Mutations in an antibody Fv directed against an AsnC family protein

Target, an AsnC family protein: MVRAYTVIDTGAGTSTAVCESIRALDGVAEAHVVGGEFDIVAELEGDHTHDLQRTLTAGIRTIEDVGTTRTYVCLE

Starting Fv, with each chain numbered sequentially: VH: EVQLLESGGGLVQPGGSLRLSCAASGFTFSEYRMSWVRQAPGKGLEWVSAITPTGGYTYYADSVKGRFTISRDNSKNTLYLQMNSLRAEDTAVYYCAKILWGLSYWGQGTLVTVSS VL: DIQMTQSPSSLSASVGDRVTITCRASQSVVIYLNWYQQKPGKAPKLLIYAADSLKSGVPSRFSGSGSGTDFTLTISSLQPEDFATYYCQQSLAMSLRTFGQGTKVEIK

This is the structural model for those sequences.
Amino acid sequence: MVRAYTVIDTGAGTSTAVCESIRALDGVAEAHVVGGEFDIVAELEGDHTHDLQRTLTAGIRTIEDVGTTRTYVCLE
Amino acid sequence: EVQLLESGGGLVQPGGSLRLSCAASGFTFSEYRMSWVRQAPGKGLEWVSAITPTGGYTYYADSVKGRFTISRDNSKNTLYLQMNSLRAEDTAVYYCAKILWGLSYWGQGTLVTVSS
Amino acid sequence: DIQMTQSPSSLSASVGDRVTITCRASQSVVIYLNWYQQKPGKAPKLLIYAADSLKSGVPSRFSGSGSGTDFTLTISSLQPEDFATYYCQQSLAMSLRTFGQGTKVEIK
């Protein structure tokens, strides 16, 4: 299993609905609305690194009101 | 190897209750989302419920909302389905499944029969 | 709700035939479409995830294609062990995870 964490900005007032959509995707283990620089943190999982990339590009980034994302692949 | 073993099925009258269990081994249970899927005799697959790794979020098909409760005990590597107010249309084989891009591994199922 | 419609409901084919099964979603599921095989008396098994990704251990004669609303499972050369029922499933949203009605494949 491979894992990553991604932080996501959302459009104003949209973080709860966007987080619900992210949480429901295949390849997302957990997702939470957070305080700070970003609005959402998500834990990504897959069998292979390209599964993580597909979750990000075909899943998260296709959701309306998703802005900037930054992704950190787990090395351990 | 991944193993999922369902138990707790049986015969119950309409309006009754059952609790299904799914014992998991061969993987770190607490890291994965889990699901229940059912199949009525001679029919197709119907998704029932899912739960996040921590148990913080749960999801239900409309046909079971308010009657069924999914839960997990990560210290026992066990998934549960509490089924209340059972109806004849709940008669099915119930499978537990591990989620990782789709339902990646399935148990062998446990039969629930709801009949007078 | 996202409704999944499979076509055909059943088919008969000979060993060595190319078999195509289609799945249509009532609204876009992007690539969140999975295919399962179920043999009589057994639990389903995952064949293809994310529209076209082959699950480890699945024979290369199985392939998936499509995106959005229209998806295809292809068996390039049907084998006797491929007698089974095949299901598509959308997995775009957890509360809308629905299966197609199934396609039964019979070997002549």

All structures and binding outcomes described here were predicted computationally, not measured.

(1) The first mutant combined VH Pro53Ile and VH Tyr59Lys, and its predicted binding was worse than that of the starting sequence, which remained the parent. Pro53 had rested against target Ala29 and Glu30, whereas the branched isoleucine reached only Glu30. Lys59 lost the tyrosine's marginal contact with target Arg23, possibly because like charges repel.

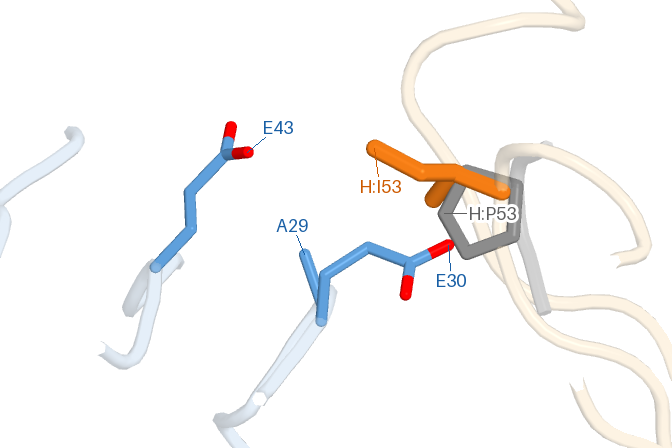
VH Pro53Ile beside target Ala29, Glu30 and Glu43, with the old side chain gray, the new one orange and target residues blue. These views use one predicted model apiece and draw its polar contacts as dashes; the text goes by what most predictions agree on, which may be fewer bonds.

(2) For the VH Leu100Met, VL Ser91Glu mutant, predicted binding deteriorated sharply. No reliable complex was obtained. In the parent, Leu100 lay along target Glu45, Gly46 and Asp47, and Ser91 hydrogen-bonded to target Asp26. A glutamate beside that aspartate would probably be repelled, although neither mutation was tested alone.

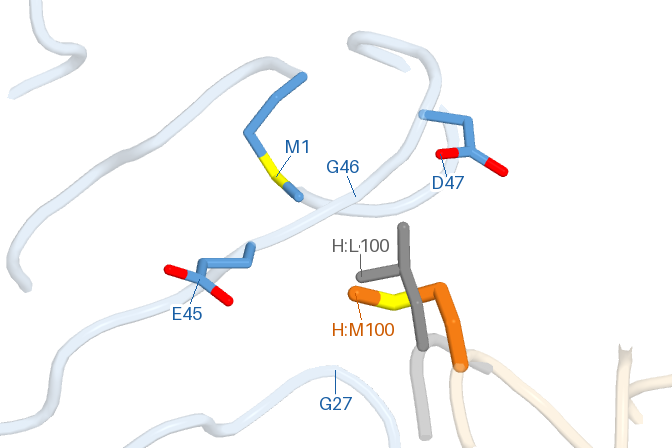
VH Leu100Met near target Met1, Glu45, Gly46 and Asp47.

(3) VH Tyr57Trp and VL Leu92Phe were examined next. Computed binding was essentially unaffected, and the parent was retained. Trp57 still lay against target Arg23, as aromatic rings often do with arginine, but lost the tyrosine's hydrogen bond. Phe92 made firmer contact with target Leu25 than leucine had. The two effects may have cancelled or simply been small.

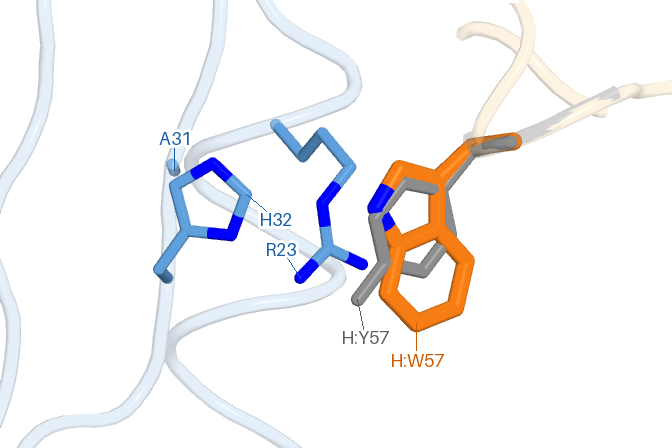
VH Tyr57Trp with target Arg23, Ala31 and His32.

(4) In silico, the affinity of the VH Ile99Met, VL Ile31Met mutant was on par with that of the parent sequence, which was kept. VH residue 99 only grazed the target with either side chain. VL Met31 covered target Arg54 and Ala58 just as isoleucine had, suggesting that either hydrophobic residue could serve.

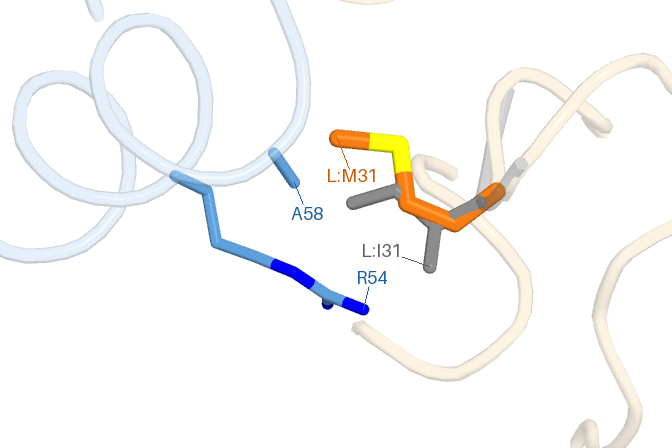
VL Ile31Met with target Arg54 and Ala58.

(5) Following VH Leu100Phe and VL Ala93Ser, the Fv was predicted to bind more tightly, and this mutant became the parent sequence. The larger ring kept leucine's contacts with target Glu45, Gly46 and Asp47 and also reached target Met1. Neighbouring VH Trp101 gained a hydrogen bond to the Glu45 backbone, although VH Arg33 lost its salt bridge to target Asp26. VL residue 93 still only brushed target Ala24, making the phenylalanine the likelier contributor.

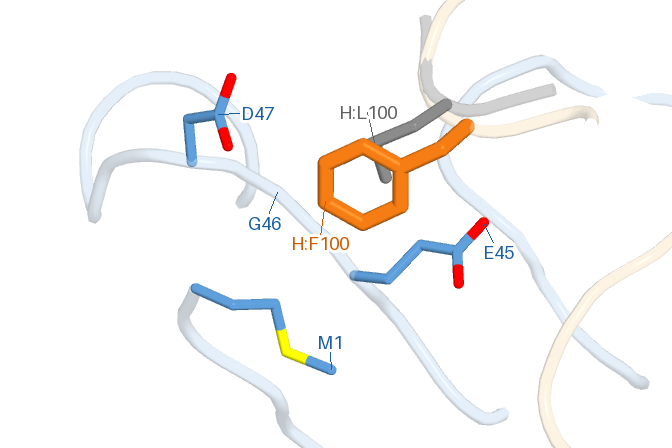
VH Leu100Phe with target Met1, Glu45, Gly46 and Asp47.

(6) The predicted outcome for VL Met94Lys with VL Ser95Met, relative to the new parent, was a loss. Lys94, like the methionine it replaced, scarcely met target Ala24. Met95 made a new contact with that alanine, but VL Arg97 lost its hydrogen bond to the Ala24 backbone, perhaps because the loop had shifted.

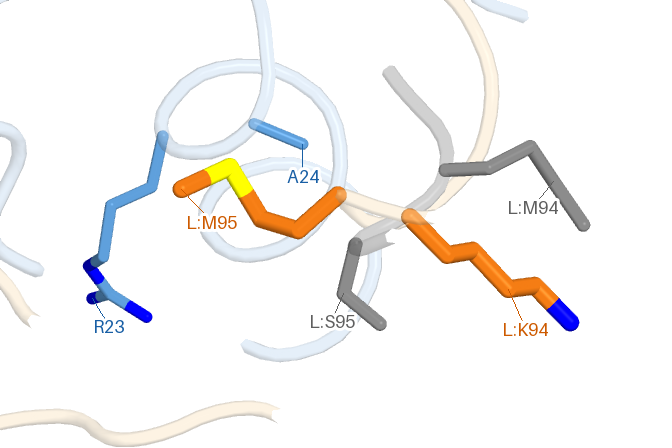
VL Met94Lys and Ser95Met near target Arg23 and Ala24.

(7) This mutant paired VL Ala50Trp with VL Ser91Val, and modelled binding worsened greatly. Trp50 spread over target Leu25, Arg54 and Thr55 but lost the backbone hydrogen bond from residue 50 to Arg54. Val91 still touched target Asp26 but had no hydroxyl to bond with it, and VL Tyr32 lost contact with that aspartate. The added hydrophobic bulk apparently could not replace these polar interactions.

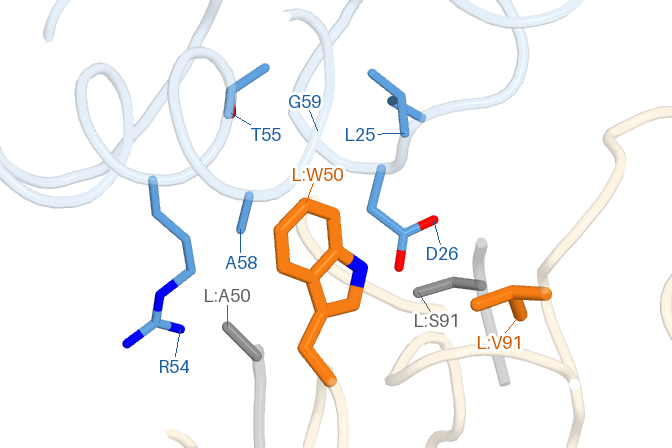
VL Ala50Trp and Ser91Val with target Leu25, Asp26, Arg54 and Thr55.

(8) For the VH Tyr57Thr, VL Tyr32Ser mutant, binding was predicted to deteriorate severely. The Fv could not be placed on the target with confidence. In the parent, Tyr57 engaged target Arg23, while Tyr32 covered target Leu25, Asp26 and Gly59. The short replacements probably could not span these surfaces.

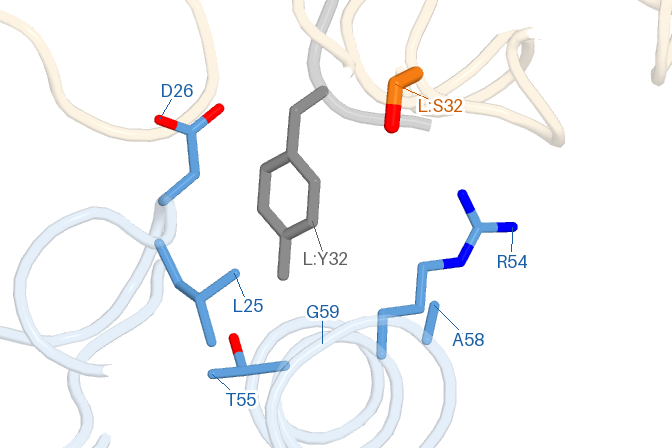
VL Tyr32Ser near target Leu25, Asp26 and Gly59.

(9) Here VH Arg33His and VL Ser93Leu were examined. Predicted binding was greatly diminished. Arg33 had donated hydrogen bonds to the backbone of target Arg23, Leu25 and Val28, whereas the shorter histidine merely touched target Ala29. VH Pro53 also lost its contacts, and VH Phe100 no longer reached target Met1. Leu93 remained peripheral, so the missing arginine was the more plausible cause.

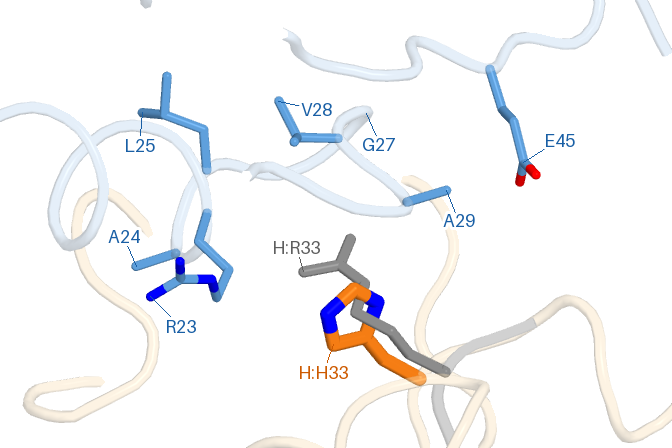
VH Arg33His with target Arg23, Leu25, Val28 and Ala29.

(10) In silico, the affinity of the VL Tyr32Ala, VL Ser93Arg mutant fell far below that of the parent. Ala32 made no stable contact in place of the ring's coverage of target Leu25, Asp26 and Gly59, and VH Arg33 lost its bond to the target Arg23 backbone. Arg93 stayed at the margin near target Ala24, which pointed to the lost tyrosine as the main cost.

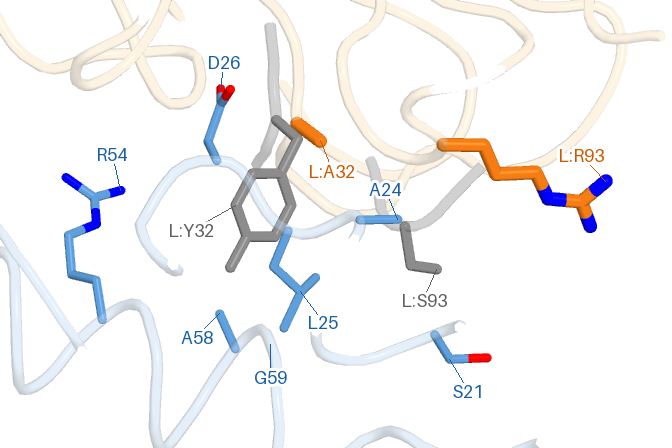
VL Tyr32Ala and Ser93Arg with target Ala24, Leu25, Asp26 and Gly59.

(11) With VH Arg33Asn and VL Tyr32Thr, the Fv was expected to bind far less tightly. No dependable binding geometry emerged. Asparagine can donate hydrogen bonds but probably lacked the reach to engage the target backbone from Arg23 to Val28. Threonine, like serine and alanine before it, offered little of the tyrosine's broad surface.

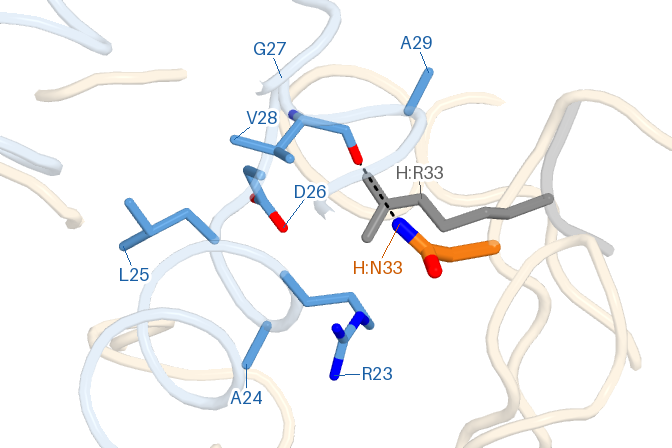
VH Arg33Asn near target Arg23, Leu25 and Val28.

(12) The computed outcome for VH Phe100Leu with VH Gly102Gln was a large loss. Leu100 reached neither target Met1 nor Asp47. Gln102 hydrogen-bonded to Asp47 but gave up the glycine's backbone bond to target Asp26, and VL Asn34 also lost its bond to Asp26. A side chain at position 102 may have disturbed the loop's fit around this aspartate.

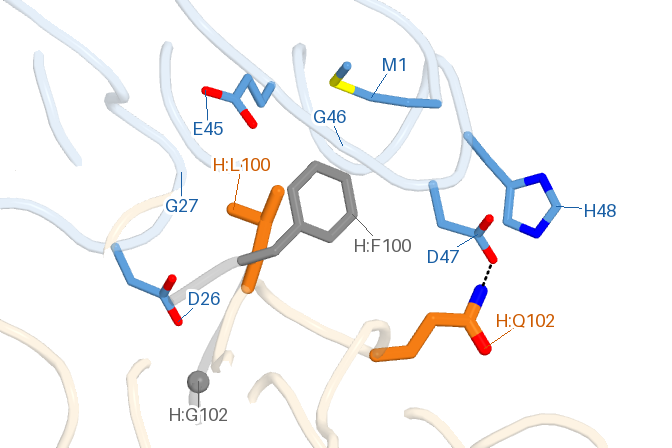
VH Phe100Leu and Gly102Gln with target Met1, Asp26, Glu45 and Asp47.

(13) This mutant carried VH Tyr32Phe and VH Pro53Leu; its predicted binding improved, and it was adopted as the parent. Phe32 settled against target Met1, which the tyrosine had only skimmed in the preceding parent, a pairing that suits a nonpolar ring. Leu53, unlike the earlier isoleucine, kept contact with both target Ala29 and Glu30. VH Phe100 lost contact with target Asp47. The gain could not be assigned to either mutation alone.

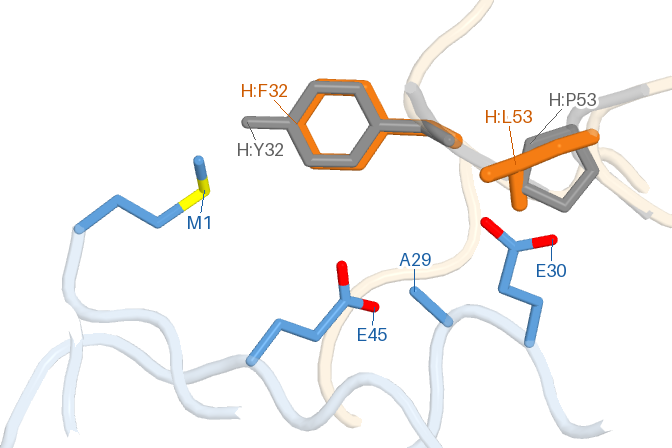
VH Pro53Leu and Tyr32Phe with target Met1, Ala29, Glu30 and Glu45.

(14) For the VL Met94Leu, VL Arg97Trp mutant, predicted binding improved, and both mutations were carried forward. Leu94 kept the side-chain contact with target Ala24 and added a hydrogen bond between their backbones. Trp97 lay against target Asp26, giving up arginine's salt bridge to it and the bond to the Ala24 backbone. VH Trp101 gained a backbone bond to Asp26, and VH Phe100 regained target Asp47. These hydrogen bonds and the altered packing may have outweighed the lost charge pair.

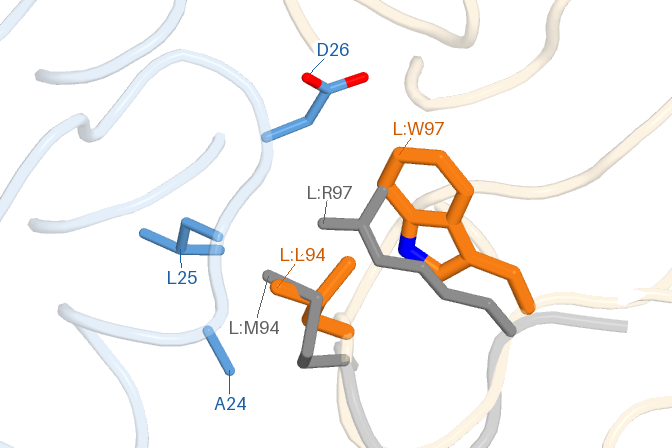
VL Met94Leu and Arg97Trp with target Ala24, Leu25 and Asp26.

(15) VH Leu53Thr and VH Phe100Leu were examined together. Modelled binding was diminished relative to the updated parent. Thr53 kept contact with target Ala29 and hydrogen-bonded to target Glu30, but Leu100 again fell short of target Met1 and Asp47. Although VH Trp101 touched more of the target, this apparently did not compensate, consistent with a preference for phenylalanine at position 100.

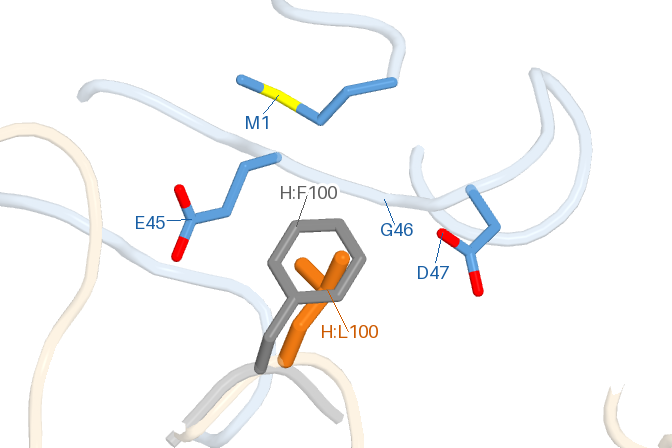
VH Phe100Leu with target Met1, Glu45, Gly46 and Asp47.

(16) In silico, the affinity of the VH Arg33Tyr, VH Trp101Lys mutant declined steeply. The complex could not be modelled reliably. Tyrosine was unlikely to reproduce arginine's hydrogen bonding to the target backbone. Lysine lacked the indole ring of Trp101, which had covered target Gly27 and Asp51 and bonded to the target Glu45 backbone. Either loss could have been responsible.

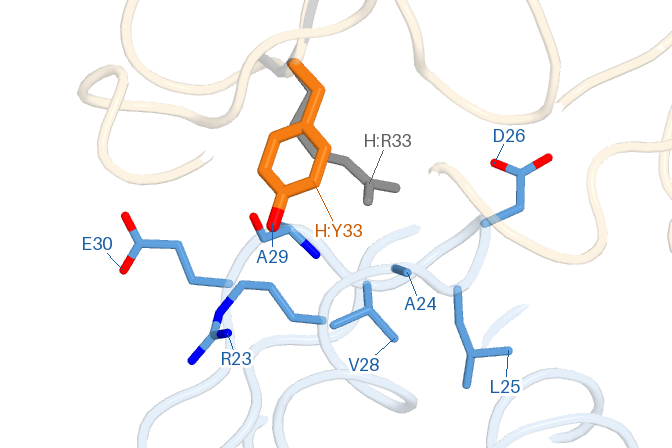
VH Arg33Tyr, laid onto the parent's pose, near target Arg23, Leu25 and Val28.

(17) Following VH Leu53His and VH Tyr59Trp, the Fv was predicted to bind less tightly. His53 hydrogen-bonded to target Glu30 but left target Ala29, while Trp59 made closer contact with target Arg23 and Ala24. Elsewhere, VH Arg33 traded its backbone partner from target Leu25 to Ala29, and VL Ser91 lost hold of target Asp26. These indirect changes may have outweighed the new contacts.

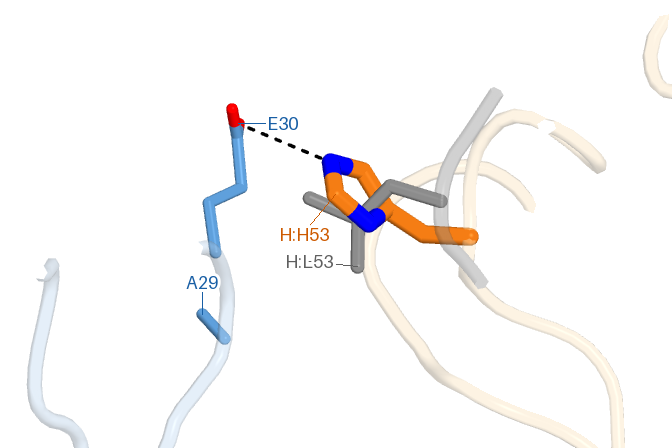
VH Leu53His with target Ala29 and Glu30.

(18) The predicted outcome for VL Ile31Leu with VL Leu94Arg was a loss. Leu31 kept contact with target Ala58 and added target Arg54. Arg94 still touched target Ala24 but lost the hydrogen bond between their backbones. Together with the lysine mutant, this suggested that a long cationic side chain suited position 94 poorly.

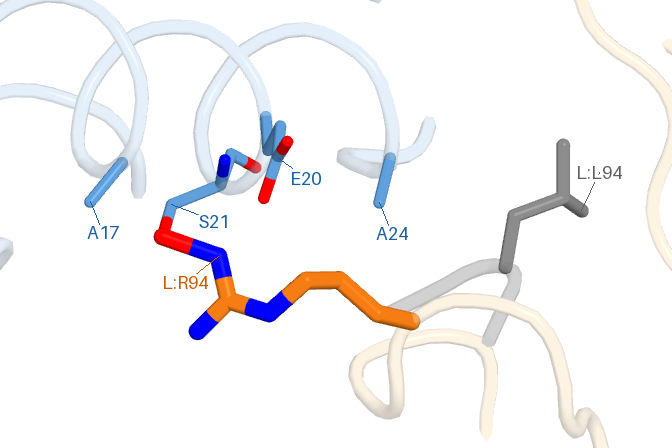
VL Leu94Arg with target Ala17, Glu20, Ser21 and Ala24.

The best design was mutant 14, which carried VH Tyr32Phe, Pro53Leu and Leu100Phe with VL Ala93Ser, Met94Leu and Arg97Trp. Its interface was modelled with confidence, and its predicted binding was far better than that of the starting Fv.

Final sequence: VH: EVQLLESGGGLVQPGGSLRLSCAASGFTFSEFRMSWVRQAPGKGLEWVSAITLTGGYTYYADSVKGRFTISRDNSKNTLYLQMNSLRAEDTAVYYCAKIFWGLSYWGQGTLVTVSS VL: DIQMTQSPSSLSASVGDRVTITCRASQSVVIYLNWYQQKPGKAPKLLIYAADSLKSGVPSRFSGSGSGTDFTLTISSLQPEDFATYYCQQSLSLSLWTFGQGTKVEIK

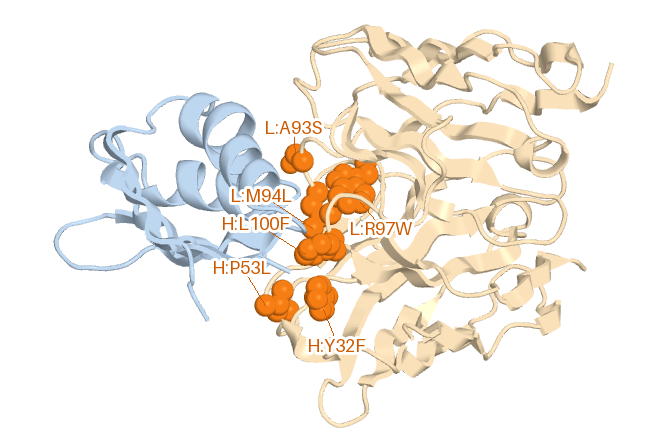
The final complex, with the target pale blue, the Fv pale orange and side chains differing from the start as orange spheres.

The predictions favored a binder that enclosed the target segment from Arg23 to Val28. VH Arg33 supplied a long hydrogen-bond donor for its backbone, and VL Tyr32 a broad ring over Leu25 and Asp26. Target Asp26 took hydrogen bonds from the small VL Ser91 and from the backbone of VH Trp101 and Gly102, and it accepted the aromatic VL Trp97 in place of a salt bridge.

Around this core, the predictions favored phenylalanines at VH 32 and 100 against target Met1, leucine at VH 53 over target Ala29 and Glu30, leucine at VL 94 beside target Ala24, and an aromatic residue at VH 57 against target Arg23. Salt bridges from VH Glu31 to target Arg3, VL Asp52 to target Arg54 and VL Lys55 to target Asp47 were present in the final model but were never tested by mutation.

Because mutations came in pairs, individual effects remained inferences. The predictions argued against replacing VH Arg33, shrinking VL Tyr32, placing an acidic or nonpolar residue at VL 91, enlarging VH Gly102 or putting a positive charge at VL 94. New contacts were generally not favored when they came with the loss of hydrogen bonds around target Asp26 that nothing replaced.